The starting design was an antibody Fv modelled against 5-carboxymethyl-2-hydroxymuconate Delta-isomerase from Alphaproteobacteria. All structures and mutation effects here were predicted by computer, not measured.

Target sequence: MPHITLEYSANLAEAIDVQGAVDALHLAAAGSGLFDIGAIRTRAARREQYRVGDGDPANGFVQVIARFREGRDPAQVEALGEALFASLNTALARAYDTHPLAVTLELHEITQRTFRRNTVKDRNG

Starting design, numbered sequentially along each chain: VH: QVQLQQPGADLVRPGVSVKLSCKASGYTFTSYQMNWVKQRPGQGLEWIGMIKPWNSRIRLSQKFKDKATLTVDKSSSTAYMQLSSPTSEDSAVYYCARFDYKKDALSYWGQGTLVTVSA VL: DIVLTQSPASLTVSLGQRATISCRASKSVKFNKDNYLEWYQQKPGQPPKLLIYRASNLESGIPARFSGSGSRTDFTLTINPVEADDVATYYCQQDVEAPYTFGGGTKLEIK

A model of the two together, with the target as the first chain:
């Protein structure tokens, strides 16, 4: 059920291996022990319209939002955030060298009021 | 228009540290990394290092780790490179060059400062 | 450190002919979709001038007779046709990872 979204300003498209970043965040979440990997959905969104700080075109942003169900141990949630942020910063190494960046990871705990059907696990049966 | 101004020459005594300047104009100084390049007479280009003016962090070639110190003064839009304990091997032209993030290349170069280390 | 090996070290061509300069990297300079390899021209007493960025993109104001090609570790700068104004030393540089090393240079002369 966890959903992880990486948003980034379009000026970073050359400076980030975006699919590699998506893959790294996905595997970091899977390695947390909090989620079944079959339930994790990780994606990126490129933002063509943006303004960062003073508006200089060189300024970029990256935001990652991880959304998952409430009720988990706070220490495990903190450890997940640390793992995700470490993976993110590794993926952004080149971007940090080429652009001034605003980088944020947010963890959003959501309620049990969800409606789901997951056939990704059903493709063999 | 982007300009990088460097003094044309600097005569330096052996062992006396020298601080080379590169004054930037025509762009937002704090938004673009500044690179430094060495060229000995009749020889090739050698990358020294770069500084990110927005946070003052640097990368240096290992060869220059104990030789060069990179700094910036944001208020004057000026990048500096200090050469410690100069020897004759440090006699060279030193260029500053601004990185262009759209091209991932050094699009703008100063005219270079000729450093001559003499007795 | 990524070592860039240029060949030949010196090249003499006739006006109107093709000049080909090679740059070989000790490690791939590809990141994401692009190869982070630049070509610069330097005339005596002048700073280097950007010709080609990211292996194959022509810098604004550079004549179309200059072109770059290659991928990963093997790159070529081609000048066709060579003109008198092209007498210079040519350098490749990689900026995929620090230190952002240069090749040793290739001196082009007209016979």
């Amino acid at each position: 059920m966890p959903h992880i979204t990486l948003e980034y300003s379009a000026n970073l498209a050359e400076a980030i291996d975006v699919q590699g970043a998506v893959d790294a965040l996905h595997l970091a979440a899977a390695g947390s022990g909090l989620f079944d990997i079959g339930a994790i959905r990780t994606r990126a969104a490129r933002r063509e319209q943006y303004r960062v700080g003073d508006g200089d075109p060189a300024n970029g942003f990256v935001q990652v939002i991880a959304r998952f169900r409430e009720g988990r141990d706070p220490a495990q949630v903190e450890a997940l955030g640390e793992a995700l942020f470490a993976s993110l910063n590794t993926a952004l190494a080149r971007a940090y060298d080429t652009h001034p960046l605003a980088v944020t990871l947010e963890l959003h705990e959501i309620t049990q009021r969800t409606f789901r059907r997951n056939t990704v696990k059903d493709r063999n049966g | 228009q982007v300009q990088l101004q460097q003094p044309g020459a600097d005569l330096v005594r052996p062992g006396v540290s020298v601080k080379l300047s590169c004054k930037a104009s025509g762009y937002t100084f704090t938004s673009y990394q500044m690179n430094w390049v060495k060229q000995r007479p009749g020889q090739g280009l050698e990358w020294i290092g770069m500084i990110k003016p927005w946070n003052s962090r640097i990368r240096l070639s290992q060869k220059f780790k104990d030789k060069a110190t990179l700094t910036v003064d944001k208020s004057s839009s000026t990048a500096y490179m200090q050469l410690s304990s100069p020897t004759s091997e440090d006699s060279a032209v030193y260029y500053c060059a601004r990185f262009d993030y759209k091209k991932d290349a050094l699009s703008y170069w100063g005219q270079g400062t000729l450093v001559t280390v003499s007795a | 450190d990524i070592v860039l090996t240029q060949s030949p070290a010196s090249l003499t061509v006739s006006l109107g002919q093709r000049a080909t300069i090679s740059c070989r990297a000790s490690k791939s300079v590809k990141f994401n979709k692009d190869n982070y390899l630049e070509w610069y021209q330097q005339k005596p007493g002048q700073p280097p001038k950007l010709l080609i960025y990211r292996a194959s993109n022509l810098e604004s104001g550079i004549p179309a007779r200059f072109s770059g090609s290659g991928s990963r570790t093997d790159f070529t700068l081609t000048i066709n046709p060579v003109e008198a104004d092209d007498v210079a030393t040519y350098y490749c540089q990689q900026d995929v990872e620090a230190p952002y090393t240069f090749g040793g240079g290739t001196k082009l002369e007209i016979k």

The heavy chain surrounded the target's D97, with K52 and R59 forming salt bridges to it and W54 lying against the target's D97, H99 and P100. The target's R94 paired with heavy-chain D104 and light-chain D95, flanked by light-chain F31 and Y36. Each new design was built from the best so far, called the reference.

## Design 1: Three loops

In the heavy-chain S31N/Y32G/R59E plus light-chain Y100N design, predicted recognition of the target was far poorer than at the start. No reliable pose emerged. Heavy-chain S31 had hydrogen-bonded to the target's D56, while both tyrosines made little contact. R59E plausibly hurt by turning attraction to the target's D97 into repulsion, though its effect was not isolated.

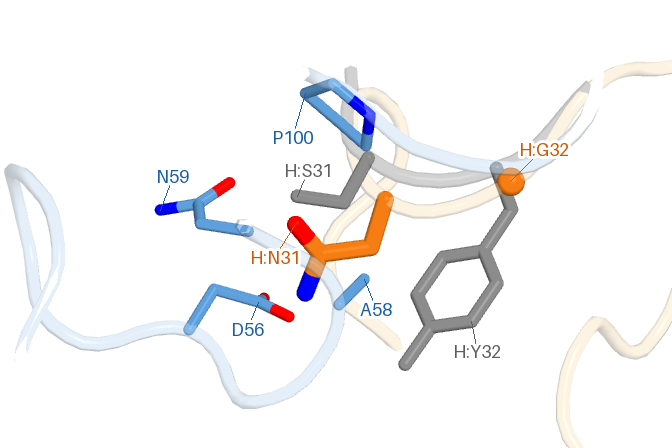
Heavy-chain S31N/Y32G laid onto the earlier pose near target D56, A58 and N59, with old side chains gray, new ones orange and target residues blue. Here and below, any dashes link polar atoms that lie close in one sampled model; the text counts only contacts that most of the models share.

## Design 2: Heavy-chain 54 and 104

When heavy-chain W54F/D104L was introduced, predicted binding declined sharply, and the antibody could not be placed with confidence. Phenylalanine offers less surface than tryptophan for covering the target's H99 and P100, and leucine cannot form a salt bridge with its R94. Either loss could have mattered.

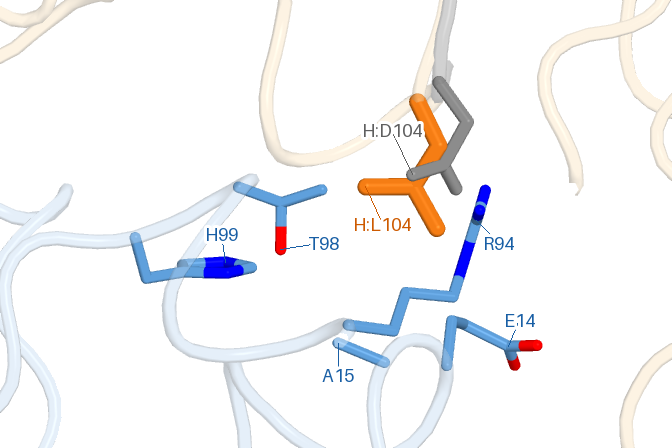
Heavy-chain D104L near target E14, R94 and T98.

## Design 3: Heavy-chain 55 and 101

Heavy-chain N55D/Y101R appeared to boost predicted binding, and this design became the reference. Like the tyrosine, R101 rested against the target's A58 and H99, but its hydrogen bonding moved from the backbone of P57 and A58 to that of T98. Heavy-chain position 55 made no lasting contact before or after. Heavy-chain T28 and light-chain N32 lost hydrogen bonds, so the contacts do not readily explain the gain.

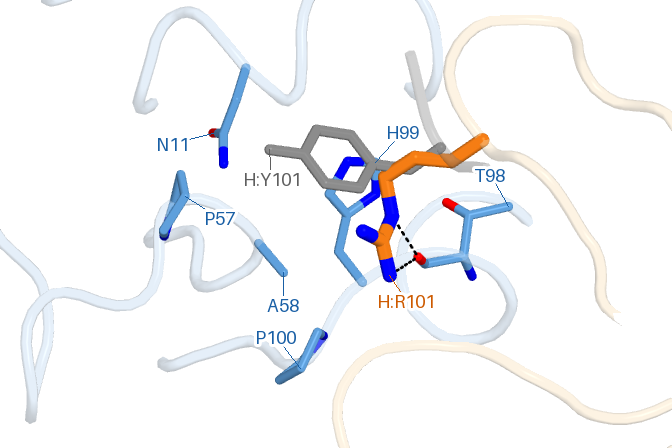
Heavy-chain Y101R near target P57, A58, T98 and H99.

## Design 4: Across the heavy-chain loops

In the heavy-chain T28F/R59N/R101Y/D104E design, computed recognition was much poorer than in the reference, with no dependable pose. Asparagine cannot replace R59's salt bridge to the target's D97, and the longer glutamate may have fitted less well beside its R94. Heavy-chain T28 had only grazed the target, and R101Y restored the starting residue.

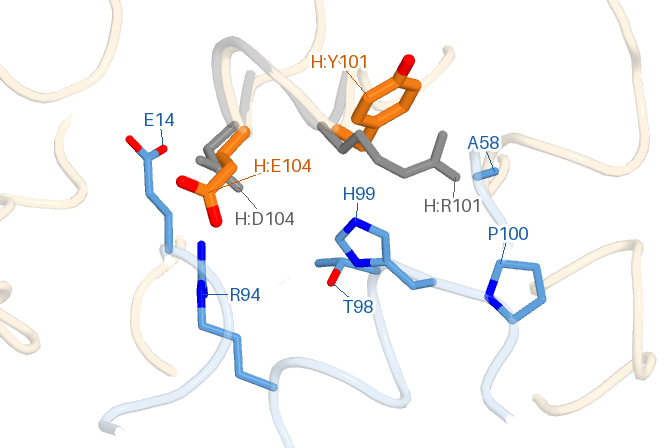
Heavy-chain R101Y/D104E laid onto the earlier pose near target E14, A58, R94 and H99.

## Design 5: Four charged positions

With heavy-chain K52H/R101Q/D104E and light-chain D95Q introduced, modelled binding fell steeply. H52 reached the backbone of the target's D97 but lacked lysine's salt bridge, and heavy-chain W54 lost its packing against D97 and T98. Q101 gave up contact with the target's A58, while E104 and Q95 kept their bonds to its R94. A looser hold around D97 is one likely explanation.

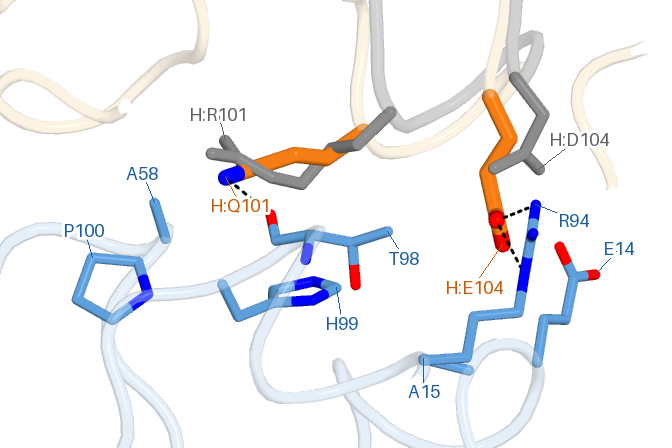
Heavy-chain R101Q/D104E near target E14, R94, T98 and H99.

## Design 6: Heavy-chain 54 and 101

Heavy-chain W54F/R101N appeared to compromise predicted binding severely. The pose was uncertain, but both original side chains had leaned on the target's H99. Shrinking them together may have left that patch poorly covered.

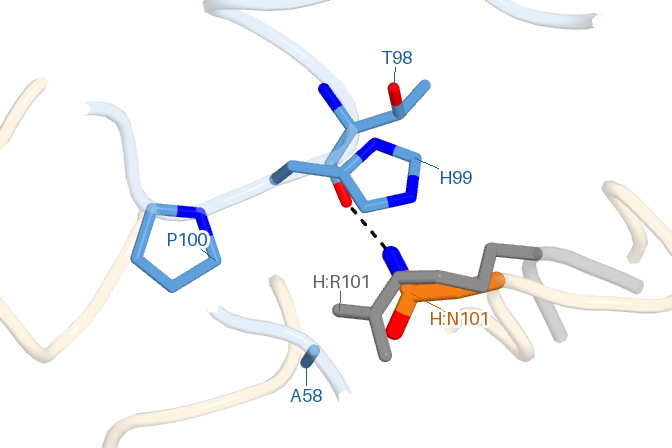
Heavy-chain R101N near target A58, T98 and H99.

## Design 7: Within CDR-H2

In the heavy-chain K52N/W54Y design, predicted recognition was far below the reference, and no convincing complex formed. K52N removed a positive partner for the target's D97. Tyrosine kept position 54 aromatic, but may not have matched tryptophan's reach across the target's D97 to P100.

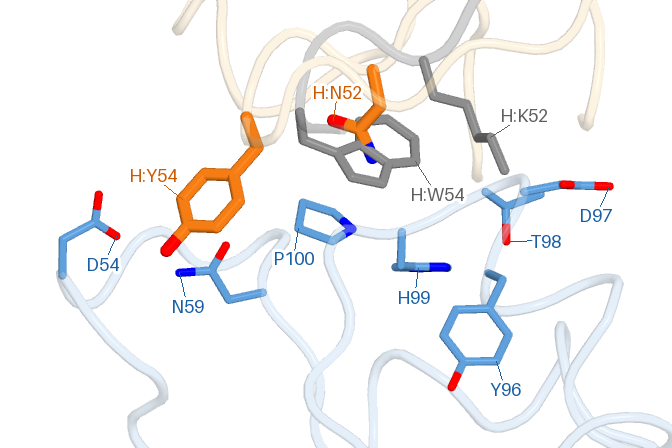
Heavy-chain K52N/W54Y near target D97, T98, H99 and P100.

## Design 8: Four loops

When heavy-chain T28Y/R59E/F99T and light-chain V96A were introduced, predicted binding declined. E59 put a negative charge beside the target's D97 where a salt bridge had been, and T99 lost phenylalanine's contact with its T98. These seem the likelier causes, since Y28 still only brushed the target's D56 and A96 kept the backbone hydrogen bond to its R94.

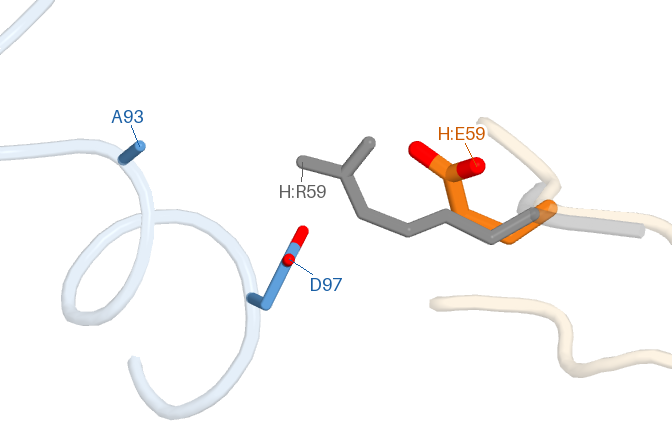
Heavy-chain R59E near target A93 and D97.

## Design 9: Two arginines and CDR-L3

Heavy-chain S31R/W54R with light-chain D95Y/Y100T appeared to weaken modelled binding greatly, leaving no trustworthy pose. Long, charged arginines replaced a small hydrogen-bonding partner of the target's D56 and the broad ring over its H99 and P100. Light-chain Y95 may also have crowded the target's R94, whereas light-chain Y100 had made little contact to lose.

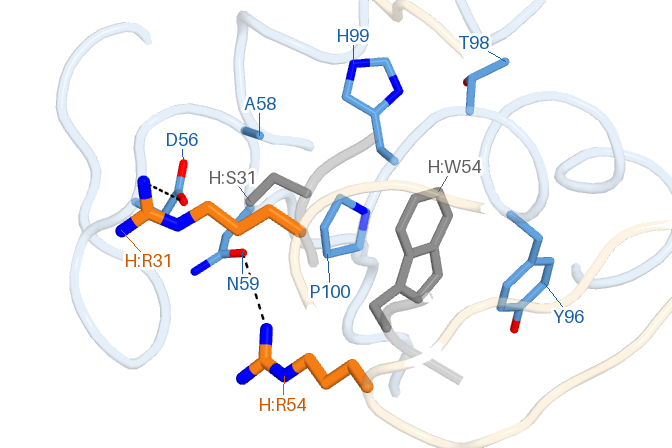
Heavy-chain S31R/W54R near target D56, H99 and P100.

## Design 10: Redistributing charge

In the heavy-chain T28V/W54E/F99R plus light-chain D95P design, computed recognition was poorer than in the reference. E54 merely skimmed the target's P100, and R99 traded packing against its T98 for a probably repulsive position near its R94. Heavy-chain K52 gained backbone hydrogen bonds but lost its salt bridge. V28 remained peripheral, and P95 kept the backbone bond to the target's R94.

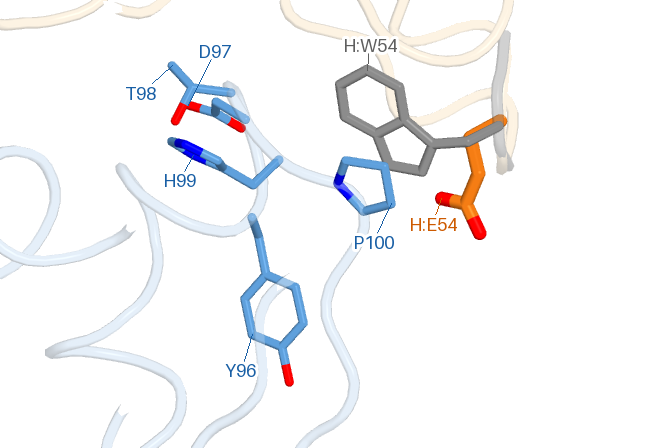
Heavy-chain W54E near target D97, H99 and P100.

## Design 11: CDR-H2 and both third loops

Once heavy-chain W54L/R101Q and light-chain V96E/Y100R were introduced, predicted binding dropped heavily. Without a reliable pose, the cause is unclear. The heavy-chain mutations shortened two side chains that had covered the target's H99, while the light-chain pair added charges at positions that had been near its R94 and D97.

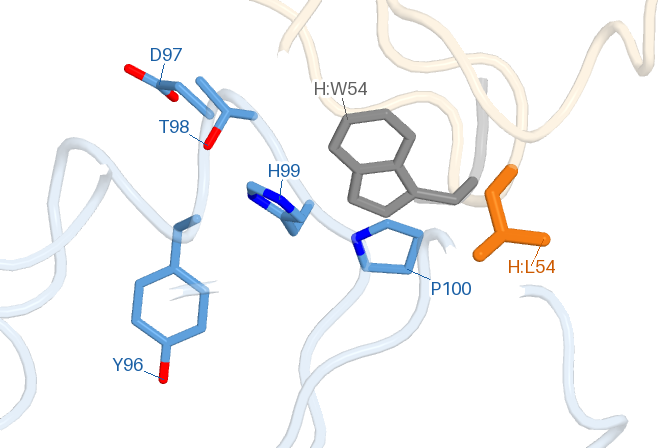
Heavy-chain W54L laid onto the earlier pose near target D97, H99 and P100.

## Design 12: Revisiting heavy-chain 54 and 104

Heavy-chain W54N/D104L appeared to compromise predicted binding badly. N54 retained only a glancing contact with the target's P100, and L104 settled against its T98 instead of pairing with R94. The target's D97 also lost its salt bridge to heavy-chain K52 and its backbone hydrogen bond to heavy-chain Q33, suggesting that the disruption spread beyond the mutated sites.

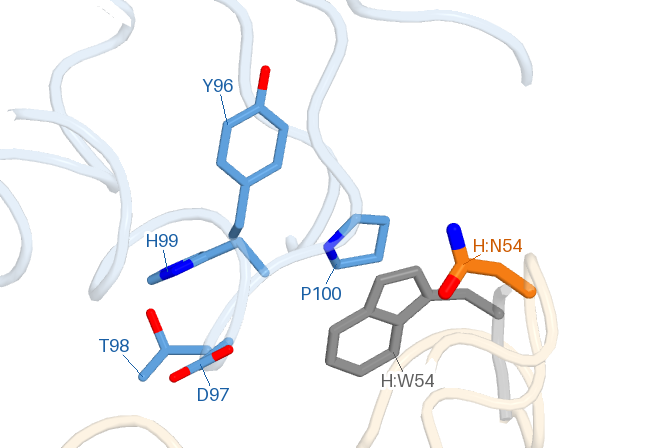
Heavy-chain W54N near target D97, T98, H99 and P100.

## Design 13: Two light-chain aspartates

In the light-chain D34N/D95N design, predicted recognition improved, making it the new reference. D34 had sat close to the target's E14, acid beside acid, whereas neutral N34 touched it lightly. N95 preserved the backbone hydrogen bond to the target's R94, and light-chain N32 gained one to the backbone of E14. Asparagine keeps aspartate's size without its charge, so relief of repulsion is a reasonable inference, though neither mutation was tested alone.

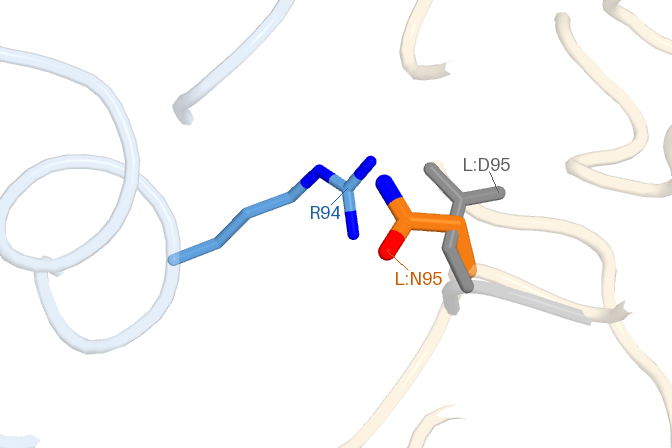
Light-chain D95N beside target R94.

## Design 14: Amides and aromatics

When heavy-chain Q33N/R101Y/D104Q and light-chain Y36F were introduced, predicted binding improved, and all four were kept. Q104 exchanged the salt bridge with the target's R94 for a hydrogen bond and lay against its E14. A neutral amide may suit a spot between opposite charges.

Heavy-chain N33 still bonded to the backbone of the target's D97, and Y101 still covered its A58 and H99, though without the bond to T98. On the light chain, F36 stayed against the target's R94, while N95 gained a hydrogen bond to it and V96 lost one.

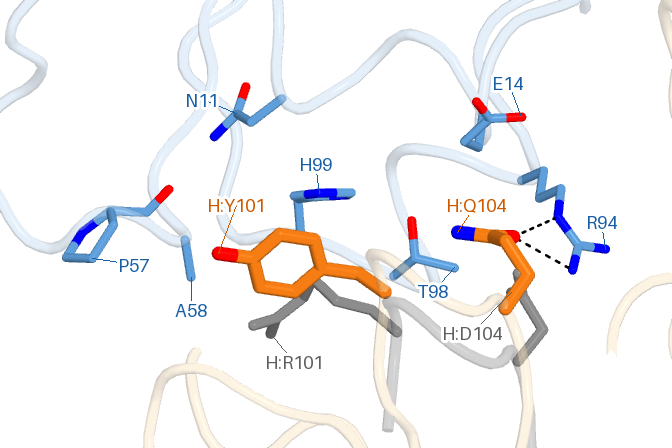
Heavy-chain R101Y/D104Q near target E14, A58, R94 and H99.

## What this target wants

Design 14 was the best overall, with a confidently modelled interface and far better predicted binding than the start. It carried heavy-chain Q33N/N55D/D104Q and light-chain D34N/Y36F/D95N, with heavy-chain position 101 back at tyrosine.

Final design: VH: QVQLQQPGADLVRPGVSVKLSCKASGYTFTSYNMNWVKQRPGQGLEWIGMIKPWDSRIRLSQKFKDKATLTVDKSSSTAYMQLSSPTSEDSAVYYCARFDYKKQALSYWGQGTLVTVSA VL: DIVLTQSPASLTVSLGQRATISCRASKSVKFNKNNFLEWYQQKPGQPPKLLIYRASNLESGIPARFSGSGSRTDFTLTINPVEADDVATYYCQQNVEAPYTFGGGTKLEIK

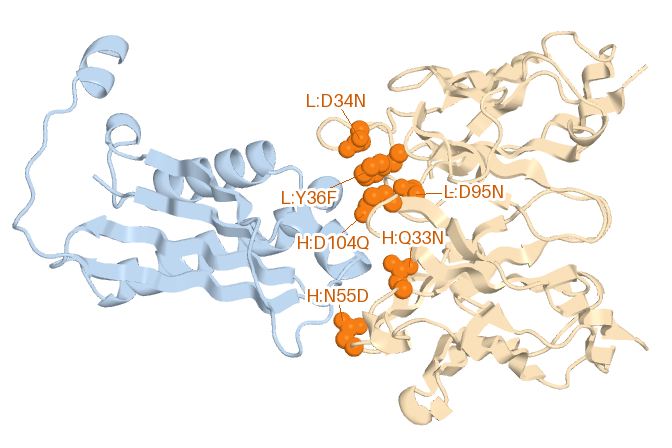
The final complex, with the target pale blue, the binder pale orange and side chains that differ from the start as orange spheres.

The predictions favored positive side chains at heavy-chain 52 and 59 around the target's D97, and tryptophan at heavy-chain 54 across D97 to P100. Heavy-chain F99 covered the target's T98, while tyrosine or arginine at heavy-chain 101 covered its A58 and H99. Small hydroxyl side chains at heavy-chain 28 and 31 bonded to the target's D56.

Around the target's E14 and R94, the predictions favored neutral amides, namely heavy-chain Q104 and light-chain N34 and N95, supported by aromatic rings at light-chain 31 and 36.

Because mutations always came in groups, these individual preferences remain inferences. Taken together, the predictions argued against replacing heavy-chain W54, removing the positive partners of the target's D97, or placing like charges beside its D97, E14 or R94.